The starting design is a 112-residue nanobody (VHH) directed at a RelE/ParE family toxin from a type II toxin-antitoxin system of Pseudomonadota.

Target sequence: MTDANPYKLRIPDELASFIRKLHPRIKKHVRYAFETILEDPYSGKALKDELEGLRTFRIKRYRVIYRINKKCSELEIVALGPRKNIYEDTFRIISK

Starting nanobody: EVQLVESGGGLVQAGGSLRLSCVASGIDVKYHKMAWYRQPPGNERDWVATIFVFWEQYADSVKGRFTVSRDNAKNTLYLQMNSLEPEDTATYYCWDKADQIWGQGTLVTVSS

Predicted starting complex, target first:
Amino acid sequence: MTDANPYKLRIPDELASFIRKLHPRIKKHVRYAFETILEDPYSGKALKDELEGLRTFRIKRYRVIYRINKKCSELEIVALGPRKNIYEDTFRIISK
Amino acid sequence: EVQLVESGGGLVQAGGSLRLSCVASGIDVKYHKMAWYRQPPGNERDWVATIFVFWEQYADSVKGRFTVSRDNAKNTLYLQMNSLEPEDTATYYCWDKADQIWGQGTLVTVSS
Repeated sequence: MTDANPYKLRIPDELASFIRKLHPRIKKHVRYAFETILEDPYSGKALKDELEGLRTFRIKRYRVIYRINKKCSELEIVALGPRKNIYEDTFRIISK
Repeated sequence: EVQLVESGGGLVQAGGSLRLSCVASGIDVKYHKMAWYRQPPGNERDWVATIFVFWEQYADSVKGRFTVSRDNAKNTLYLQMNSLEPEDTATYYCWDKADQIWGQGTLVTVSS
């Protein structure tokens, strides 16, 4: 029996394929990140300005960018990648 | 209505193979954390295998013999069971953690 409304992941297929091909050590951290944000969606840091409405979760040098959909109890994974590129890459994704 | 329905159980000789299916309806289970459990006659329900996105985990007793997988187009979870032993006899259950639901179970009997 559960007393919570568990969140569900939504991942674009292309992103899931990318994650599958990552080095095993990095994939292990990504798995941890997904499990963590599912248990606590607000554990990532809220983003501002052009990325408002998104959150970021840190995995060493990588970031997981996601959106919380409270109405559907879903976590939409938007982007994943190295810190140095991720915020510009995310902006390009959501600006299409 | 949301439900999980297992199938593919039956009677098989030791050393044989079976493939169990768990079809989800009323919900989309793509990338969900899902698991197979089994309950041997007169015993407690034991964990068998888990799949989350594409990450697979197995109980030591089934490693190398069982494979969990899913077909997202068919909204179906599978358990391929090879090199079956009489100790694998149990009712097998599918579980979806994200939606907190269980299937009805499918009976597997492995004869010696």

Residues are numbered sequentially along each chain, without an antibody scheme. The binder's CDR2 sets Phe52, Phe54 and Trp55 against a mostly helical surface that includes target Ile19, Val30, Phe34 and Leu38. CDR1 lies by the stretch from target Lys8 to Ala16, while CDR3 reaches target Pro6, Lys8 and Glu39. All structures and outcomes here are computed predictions, and none has been tested in the lab.

## Round 1: positions 28 and 52

The first variant has glutamate in place of Asp28 and tyrosine in place of Phe52. Asp28 only grazes target Arg10, whereas Phe52 sits among target Leu9, Phe34, Glu35 and Leu38.

Predicted binding is greatly reduced, and the starting design stays. The variant cannot be placed reliably on the target. A hydroxyl may be unwelcome in the largely nonpolar site around position 52, but the two mutations cannot be separated here.

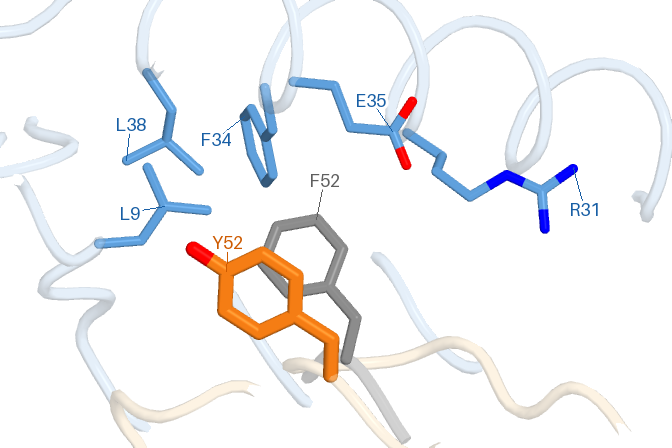
Tyrosine (orange) in place of Phe52 (gray), with target Leu9, Arg31, Phe34, Glu35 and Leu38 in blue. Dashes in these pictures mark polar contacts in a single prediction; some don't hold up in repeat predictions, and the text doesn't count them.

## Round 2: position 54

Histidine goes in place of Phe54, whose ring rests against target Ile19, Arg20 and Lys27.

Predicted affinity is lower, so phenylalanine stays. Histidine keeps the same neighbors and even adds a hydrogen bond to the backbone of Arg20. Arginine and lysine have long hydrocarbon stems, so this patch is probably greasier than its charges suggest, and the bond may not repay the cost of burying a polar ring.

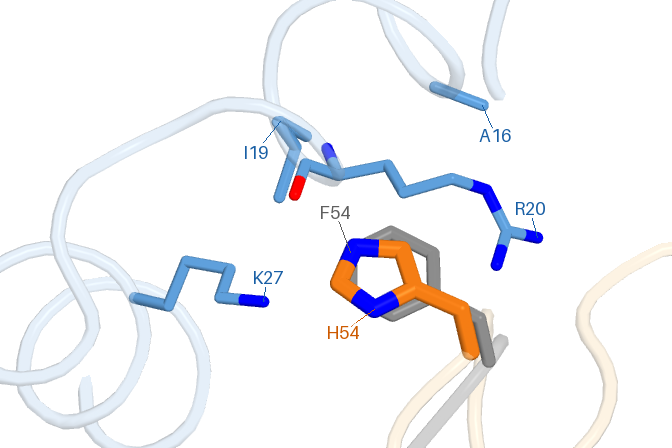
Histidine in place of Phe54, beside target Ala16, Ile19, Arg20 and Lys27.

## Round 3: position 97

In CDR3, arginine goes in place of Lys97, which forms a salt bridge with target Glu39.

The mutation is predicted to improve binding and is carried forward. Arginine keeps the bridge, leans on target Leu38 and hydrogen bonds to the backbone of target Tyr7. Its broad guanidinium group can serve several partners at once. That apparently outweighs the losses elsewhere: binder Gln57 lets go of target Arg31, and binder Asp99 loses its salt bridge to target Lys8.

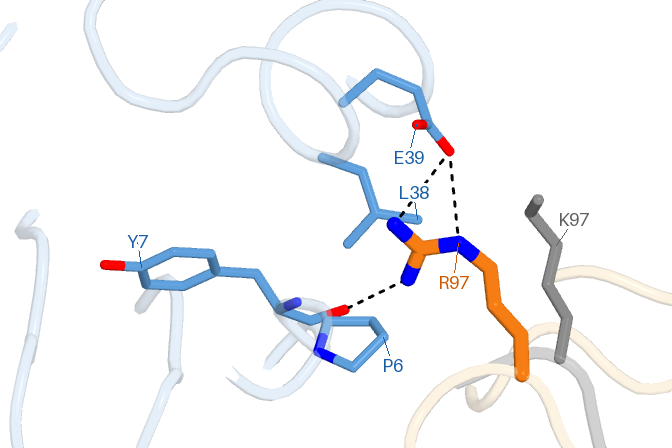
Arginine in place of Lys97, with target Pro6, Tyr7, Leu38 and Glu39.

## Round 4: positions 54 and 97

This round combines glutamine in place of Phe54 with isoleucine in place of Arg97. The phenylalanine touches target Ile19, Arg20 and Lys27, and the arginine holds target Tyr7, Leu38 and Glu39.

The variant is expected to be a much weaker binder and is dropped. No dependable bound arrangement emerges. Either mutation could be responsible, since glutamine brings a polar amide to a greasy patch and isoleucine cannot form a salt bridge.

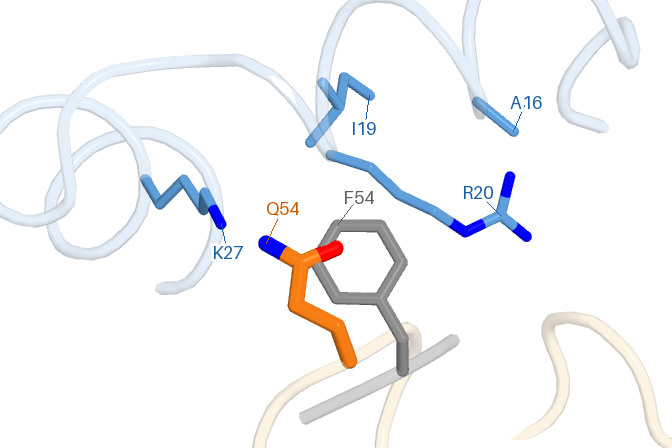
Glutamine in place of Phe54, near target Ala16, Ile19, Arg20 and Lys27.

## Round 5: position 31

In CDR1, methionine goes in place of Tyr31, which lies against target Ile11 and Ala16 and hydrogen bonds to target Asp13.

Predicted affinity is higher, making this the best design so far. Methionine takes different partners, target strand residues Lys8, Leu9, Arg10 and Glu74, and its backbone hydrogen bonds to that of Leu9. Elsewhere, binder Lys33 gains contact with target Leu38, binder Arg97 bonds to target Asn5, and binder Ala98 takes over from Gln100 at target Pro6. A slimmer nonpolar side chain may let the loop settle more snugly along the strand.

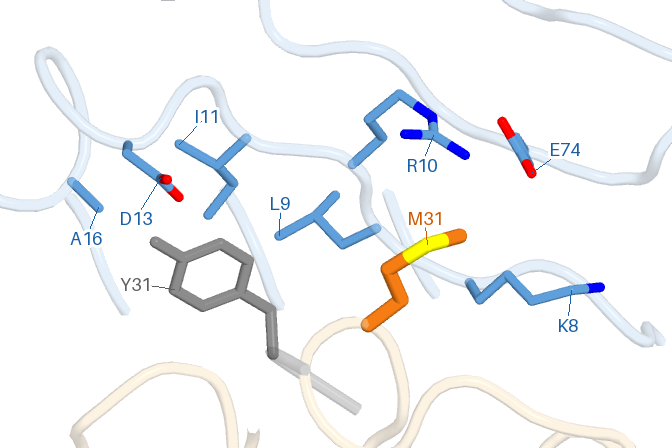
Methionine in place of Tyr31, with target Lys8 through Ile11, Asp13, Ala16 and Glu74.

## Round 6: positions 30 and 31

Next come glutamine in place of Lys30 and tyrosine in place of Met31. Lys30 forms a salt bridge with target Asp13, and Met31 lies along the target strands.

Together they are predicted to impair binding, and neither is kept. Gln30 only brushes Asp13. Tyr31 retains the backbone bond to target Leu9 and hydrogen bonds to target Arg10, but loses the close fit against Leu9 and Glu74, while binder Arg97 loses its bond to target Asn5. The backbone pairing therefore does not require methionine. The cost may lie in the missing charge pair, the poorer fit or both.

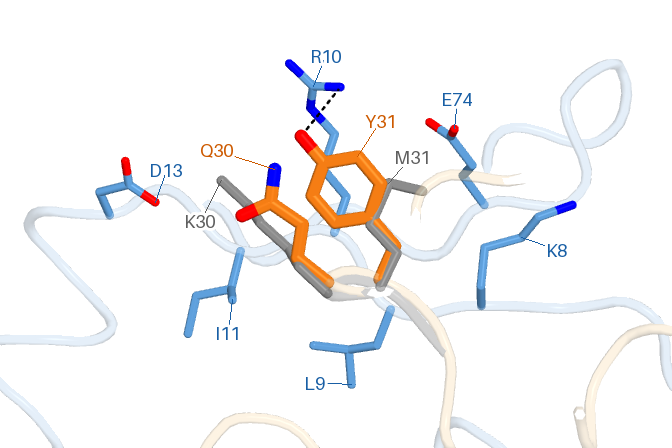
Tyrosine in place of Met31 and glutamine in place of Lys30, with target Lys8 through Ile11, Asp13 and Glu74.

## Round 7: position 28

Glutamate in place of Asp28 is now tried alone. In the best design so far, this aspartate has no lasting contact with the target.

Predicted binding is reduced, so aspartate remains. Glutamate finds no stable partner either, and the contacts do not explain the result.

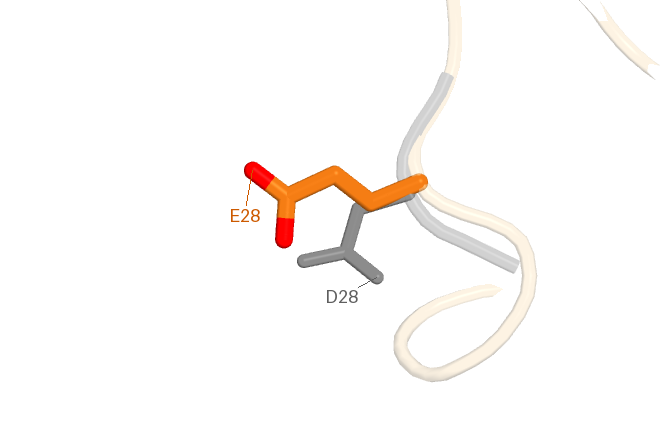
Glutamate in place of Asp28, with no target residue close enough to be drawn.

## Round 8: position 54

Tyrosine in place of Phe54 adds a hydroxyl to the ring that meets target Ile19, Arg20 and Lys27.

This is predicted to be very harmful and is discarded. Tyrosine holds on to Arg20 alone, and neighboring binder Trp55 also loses Lys27. The longer ring with its polar tip probably cannot sit where phenylalanine does, in keeping with the histidine result.

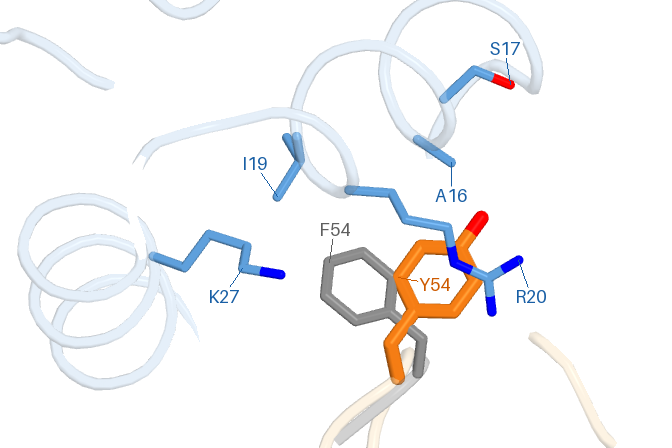
Tyrosine in place of Phe54, beside target Ala16, Ser17, Ile19, Arg20 and Lys27.

## Round 9: positions 33 and 52

The mutations are leucine in place of Lys33 and arginine in place of Phe52. Lys33 pairs with target Glu35 and touches target Leu38, while Phe52 contacts both of these plus target Leu9 and Phe34.

Predicted affinity is far lower, and the pair is set aside. The nanobody has no well-defined position on the target. Burying a charge among nonpolar residues is a plausible cause, though removing the lysine's salt bridge may contribute.

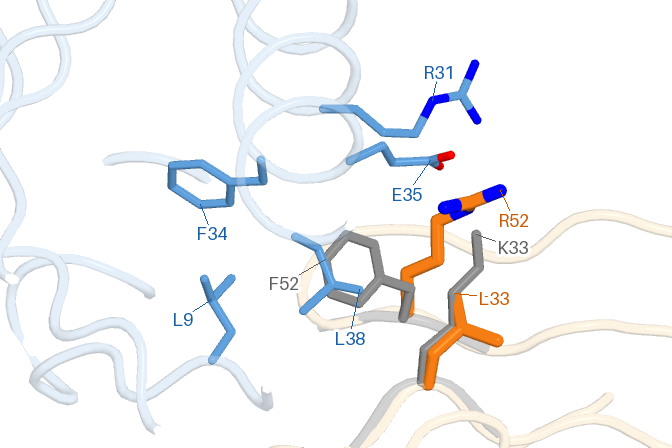
Arginine in place of Phe52 and leucine in place of Lys33, laid onto the earlier design's pose near target Leu9, Phe34, Glu35 and Leu38.

## Round 10: positions 52 and 55

Leucine goes in place of both Phe52 and Trp55. Phe52 covers target Leu9, Phe34, Glu35 and Leu38, and Trp55 spans target Ile19, Lys27, Val30, Arg31 and Phe34.

The pair is predicted to impair binding severely, so both aromatics stay. There is no trustworthy complex to inspect. Leucine is hydrophobic too, which suggests that the size or flat shape of at least one ring matters.

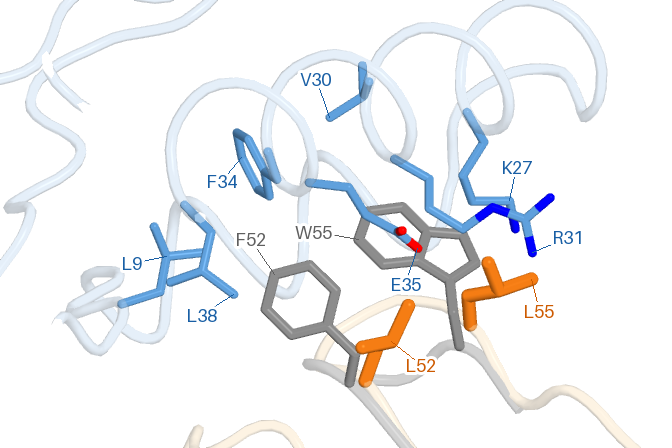
Leucine in place of Trp55 and Phe52, laid onto the earlier design's pose near target Leu9, Lys27, Val30, Phe34 and Leu38.

## Round 11: positions 31 and 54

Isoleucine goes in place of both Met31 and Phe54. The methionine touches target Lys8, Leu9, Arg10 and Glu74, and the phenylalanine touches target Ile19, Arg20 and Lys27.

Predicted binding is improved, and both mutations join the best design so far. Ile31 preserves methionine's contacts, including the backbone bond, while Ile54 keeps the ring's partners and adds target Ala16. Binder Val53 now reaches target Phe34, and binder Ala98 reaches target Lys8. Compact, branched hydrophobic side chains may allow a closer fit, but neither mutation can be credited alone.

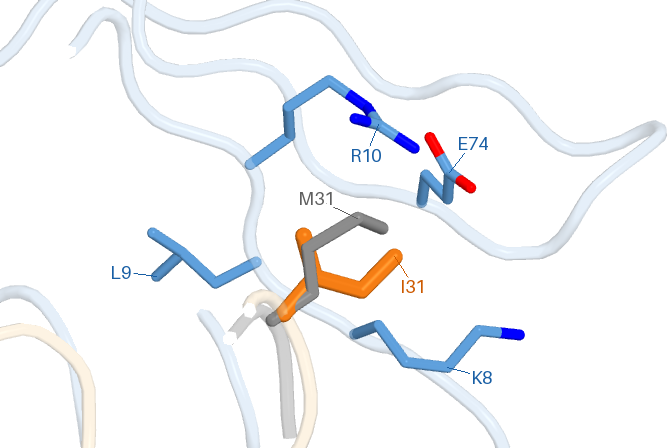
Isoleucine in place of Met31, with target Lys8, Leu9, Arg10 and Glu74.

## Round 12: positions 52 and 54

This variant carries leucine in place of Phe52 and valine in place of Ile54. Phe52 sits against target Leu9, Phe34, Glu35 and Leu38, and Ile54 against target Ala16, Ile19, Arg20 and Lys27.

It is expected to be a far weaker binder and is not kept. Leu52 loses Leu9 and Phe34, and Val54 loses Lys27. Binder Lys33, Val53 and Ala98 also shed contacts, although binder Trp55 gains a hydrogen bond to the Lys27 backbone. Shrinking both side chains probably leaves the interface underfilled.

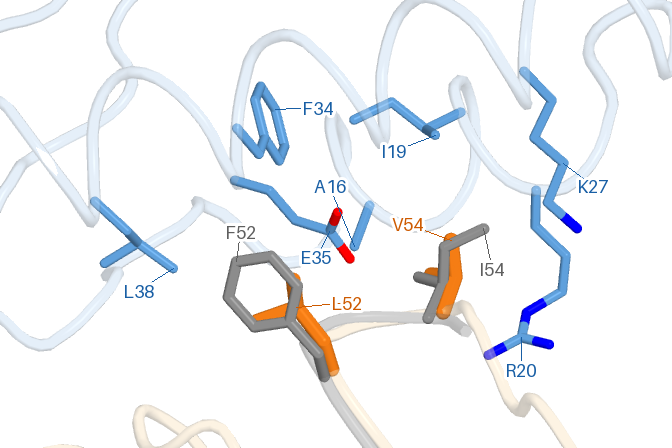
Valine in place of Ile54 and leucine in place of Phe52, with target Ala16, Ile19, Arg20, Lys27, Phe34, Glu35 and Leu38.

## Round 13: position 52

Tyrosine goes in place of Phe52, this time alone, in the site formed by target Leu9, Phe34, Glu35 and Leu38.

Predicted affinity is much lower, and phenylalanine stays. Tyrosine touches and hydrogen bonds to Glu35 but gives up the nonpolar partners. Binder Gln57, which had regained contact with target Arg31, loses it again. The hydroxyl likely draws the ring out of its hydrophobic seat, a poor trade for a hydrogen bond.

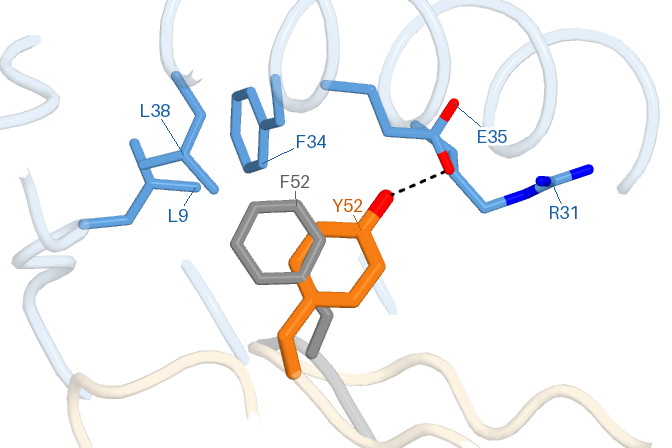
Tyrosine in place of Phe52, among target Leu9, Arg31, Phe34, Glu35 and Leu38.

## Round 14: position 98

In CDR3, serine goes in place of Ala98, which nestles against target Pro6 and Lys8.

Predicted binding is sharply reduced, so alanine is retained. Serine keeps Lys8 but loses Pro6. Farther away, binder Lys33 parts from target Leu38, and binder Ile54 and Trp55 both part from target Lys27. A hydroxyl in this close nonpolar contact may tilt the whole nanobody.

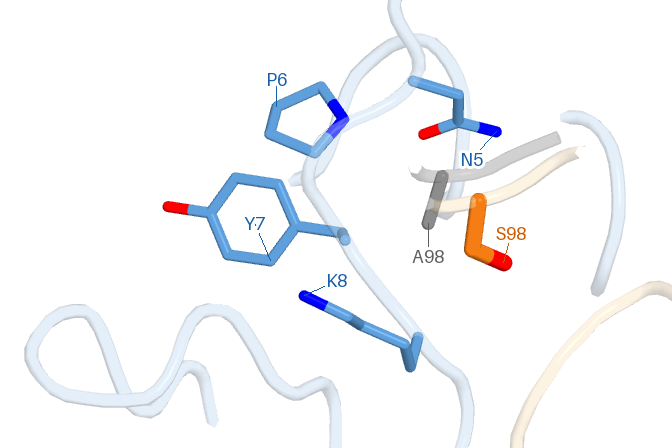
Serine in place of Ala98, beside target Asn5, Pro6, Tyr7 and Lys8.

## Round 15: position 54

Serine goes in place of Ile54, which covers target Ala16, Ile19, Arg20 and Lys27.

The mutation is predicted to be very harmful and is dropped. No convincing binding position is found. Serine is small and polar, so it presumably leaves this hydrophobic patch uncovered.

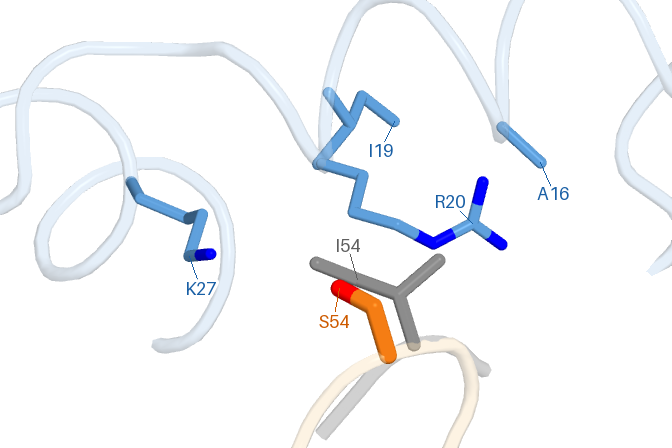
Serine in place of Ile54, near target Ala16, Ile19, Arg20 and Lys27.

## Round 16: position 97

Lysine in place of Arg97 restores the starting residue. The arginine bonds to the backbones of target Asn5 and Tyr7, rests on target Leu38 and pairs with target Glu39.

A much weaker binder is expected, so arginine stays. Lysine makes no persistent contact here, not even the salt bridge it had at the start, and binder Lys33 loses Leu38. Positive charge alone seems insufficient, and arginine's reach and spread of hydrogen bond donors probably matter.

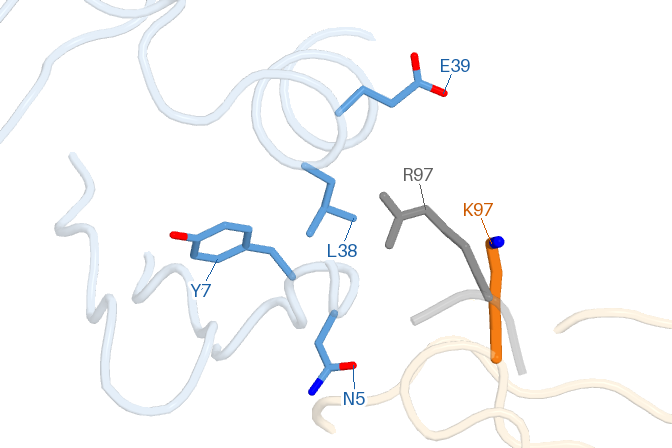
Lysine in place of Arg97, with target Asn5, Tyr7, Leu38 and Glu39.

## Round 17: position 52

Leucine in place of Phe52 is tested by itself, against the same target Leu9, Phe34, Glu35 and Leu38.

Predicted affinity is lower, and the mutation is not kept. Leucine reaches only Glu35 and Leu38, apparently too small to fill the site. Binder Val53 also loses target Phe34, and binder Ile54 loses target Ala16. The drop is milder than in round 12, suggesting that valine at position 54 adds its own penalty there.

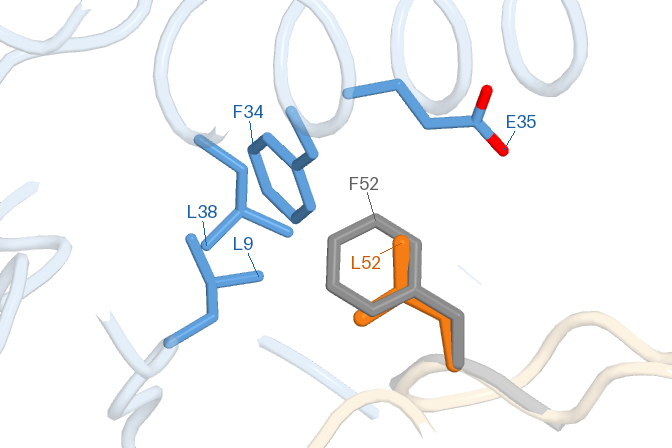
Leucine in place of Phe52, with target Leu9, Phe34, Glu35 and Leu38.

## Round 18: position 97

Leucine goes in place of Arg97, which links target Asn5 and Tyr7 with target Leu38 and Glu39.

This is predicted to impair binding strongly, and arginine remains. Leucine has no stable hold on the target, and binder Ile31, Lys33 and Trp55 lose target Glu74, Leu38 and Lys27, respectively. Without arginine's polar anchor, the interface appears to loosen across all three loops.

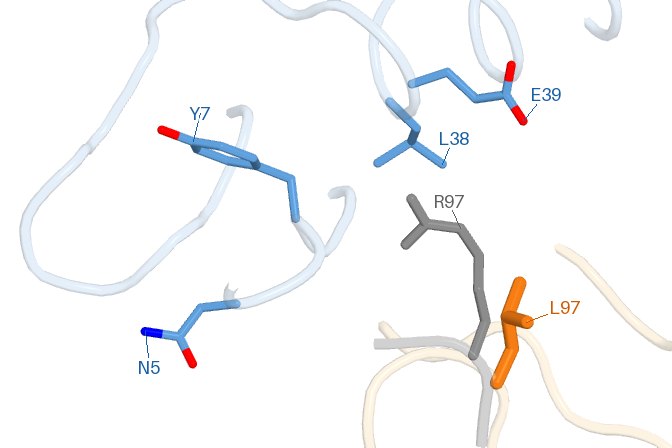
Leucine in place of Arg97, with target Asn5, Tyr7, Leu38 and Glu39.

## The final design and what the target wants

The best design overall comes from round 11, with isoleucine in place of Tyr31, isoleucine in place of Phe54 and arginine in place of Lys97. Its predicted binding is greatly improved over the start.

Final nanobody: EVQLVESGGGLVQAGGSLRLSCVASGIDVKIHKMAWYRQPPGNERDWVATIFVIWEQYADSVKGRFTVSRDNAKNTLYLQMNSLEPEDTATYYCWDRADQIWGQGTLVTVSS

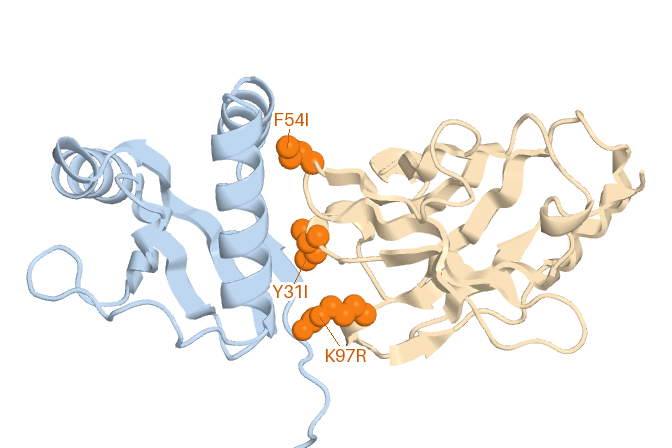
The whole final complex, with the target in pale blue, the binder in pale orange and the side chains that differ from the start as orange spheres.

The predictions favor a hydrophobic CDR2 against the target's helices. Binder position 52 does best with phenylalanine, which reaches target Leu9 and Phe34 where leucine and tyrosine do not. Position 54 suits a substantial nonpolar side chain such as isoleucine or phenylalanine. Binder Trp55 covers a broad surface beside them, though it is never mutated alone.

Around that core, the predictions favor isoleucine or methionine at binder position 31, with its backbone paired to target Leu9. They also favor arginine at 97, tying the target's N-terminal loop to Glu39, and alanine at 98 against target Pro6. Binder Asp28 is preferred to glutamate for reasons that remain unclear, and binder Lys30 supplies a salt bridge to target Asp13 whose value is not isolated.

The changes to avoid, on these predictions, are polar groups at 52, 54 or 98, undersized side chains in the CDR2 core, and lysine or leucine at 97. Even when a polar replacement in the core gains a hydrogen bond, predicted binding is reduced.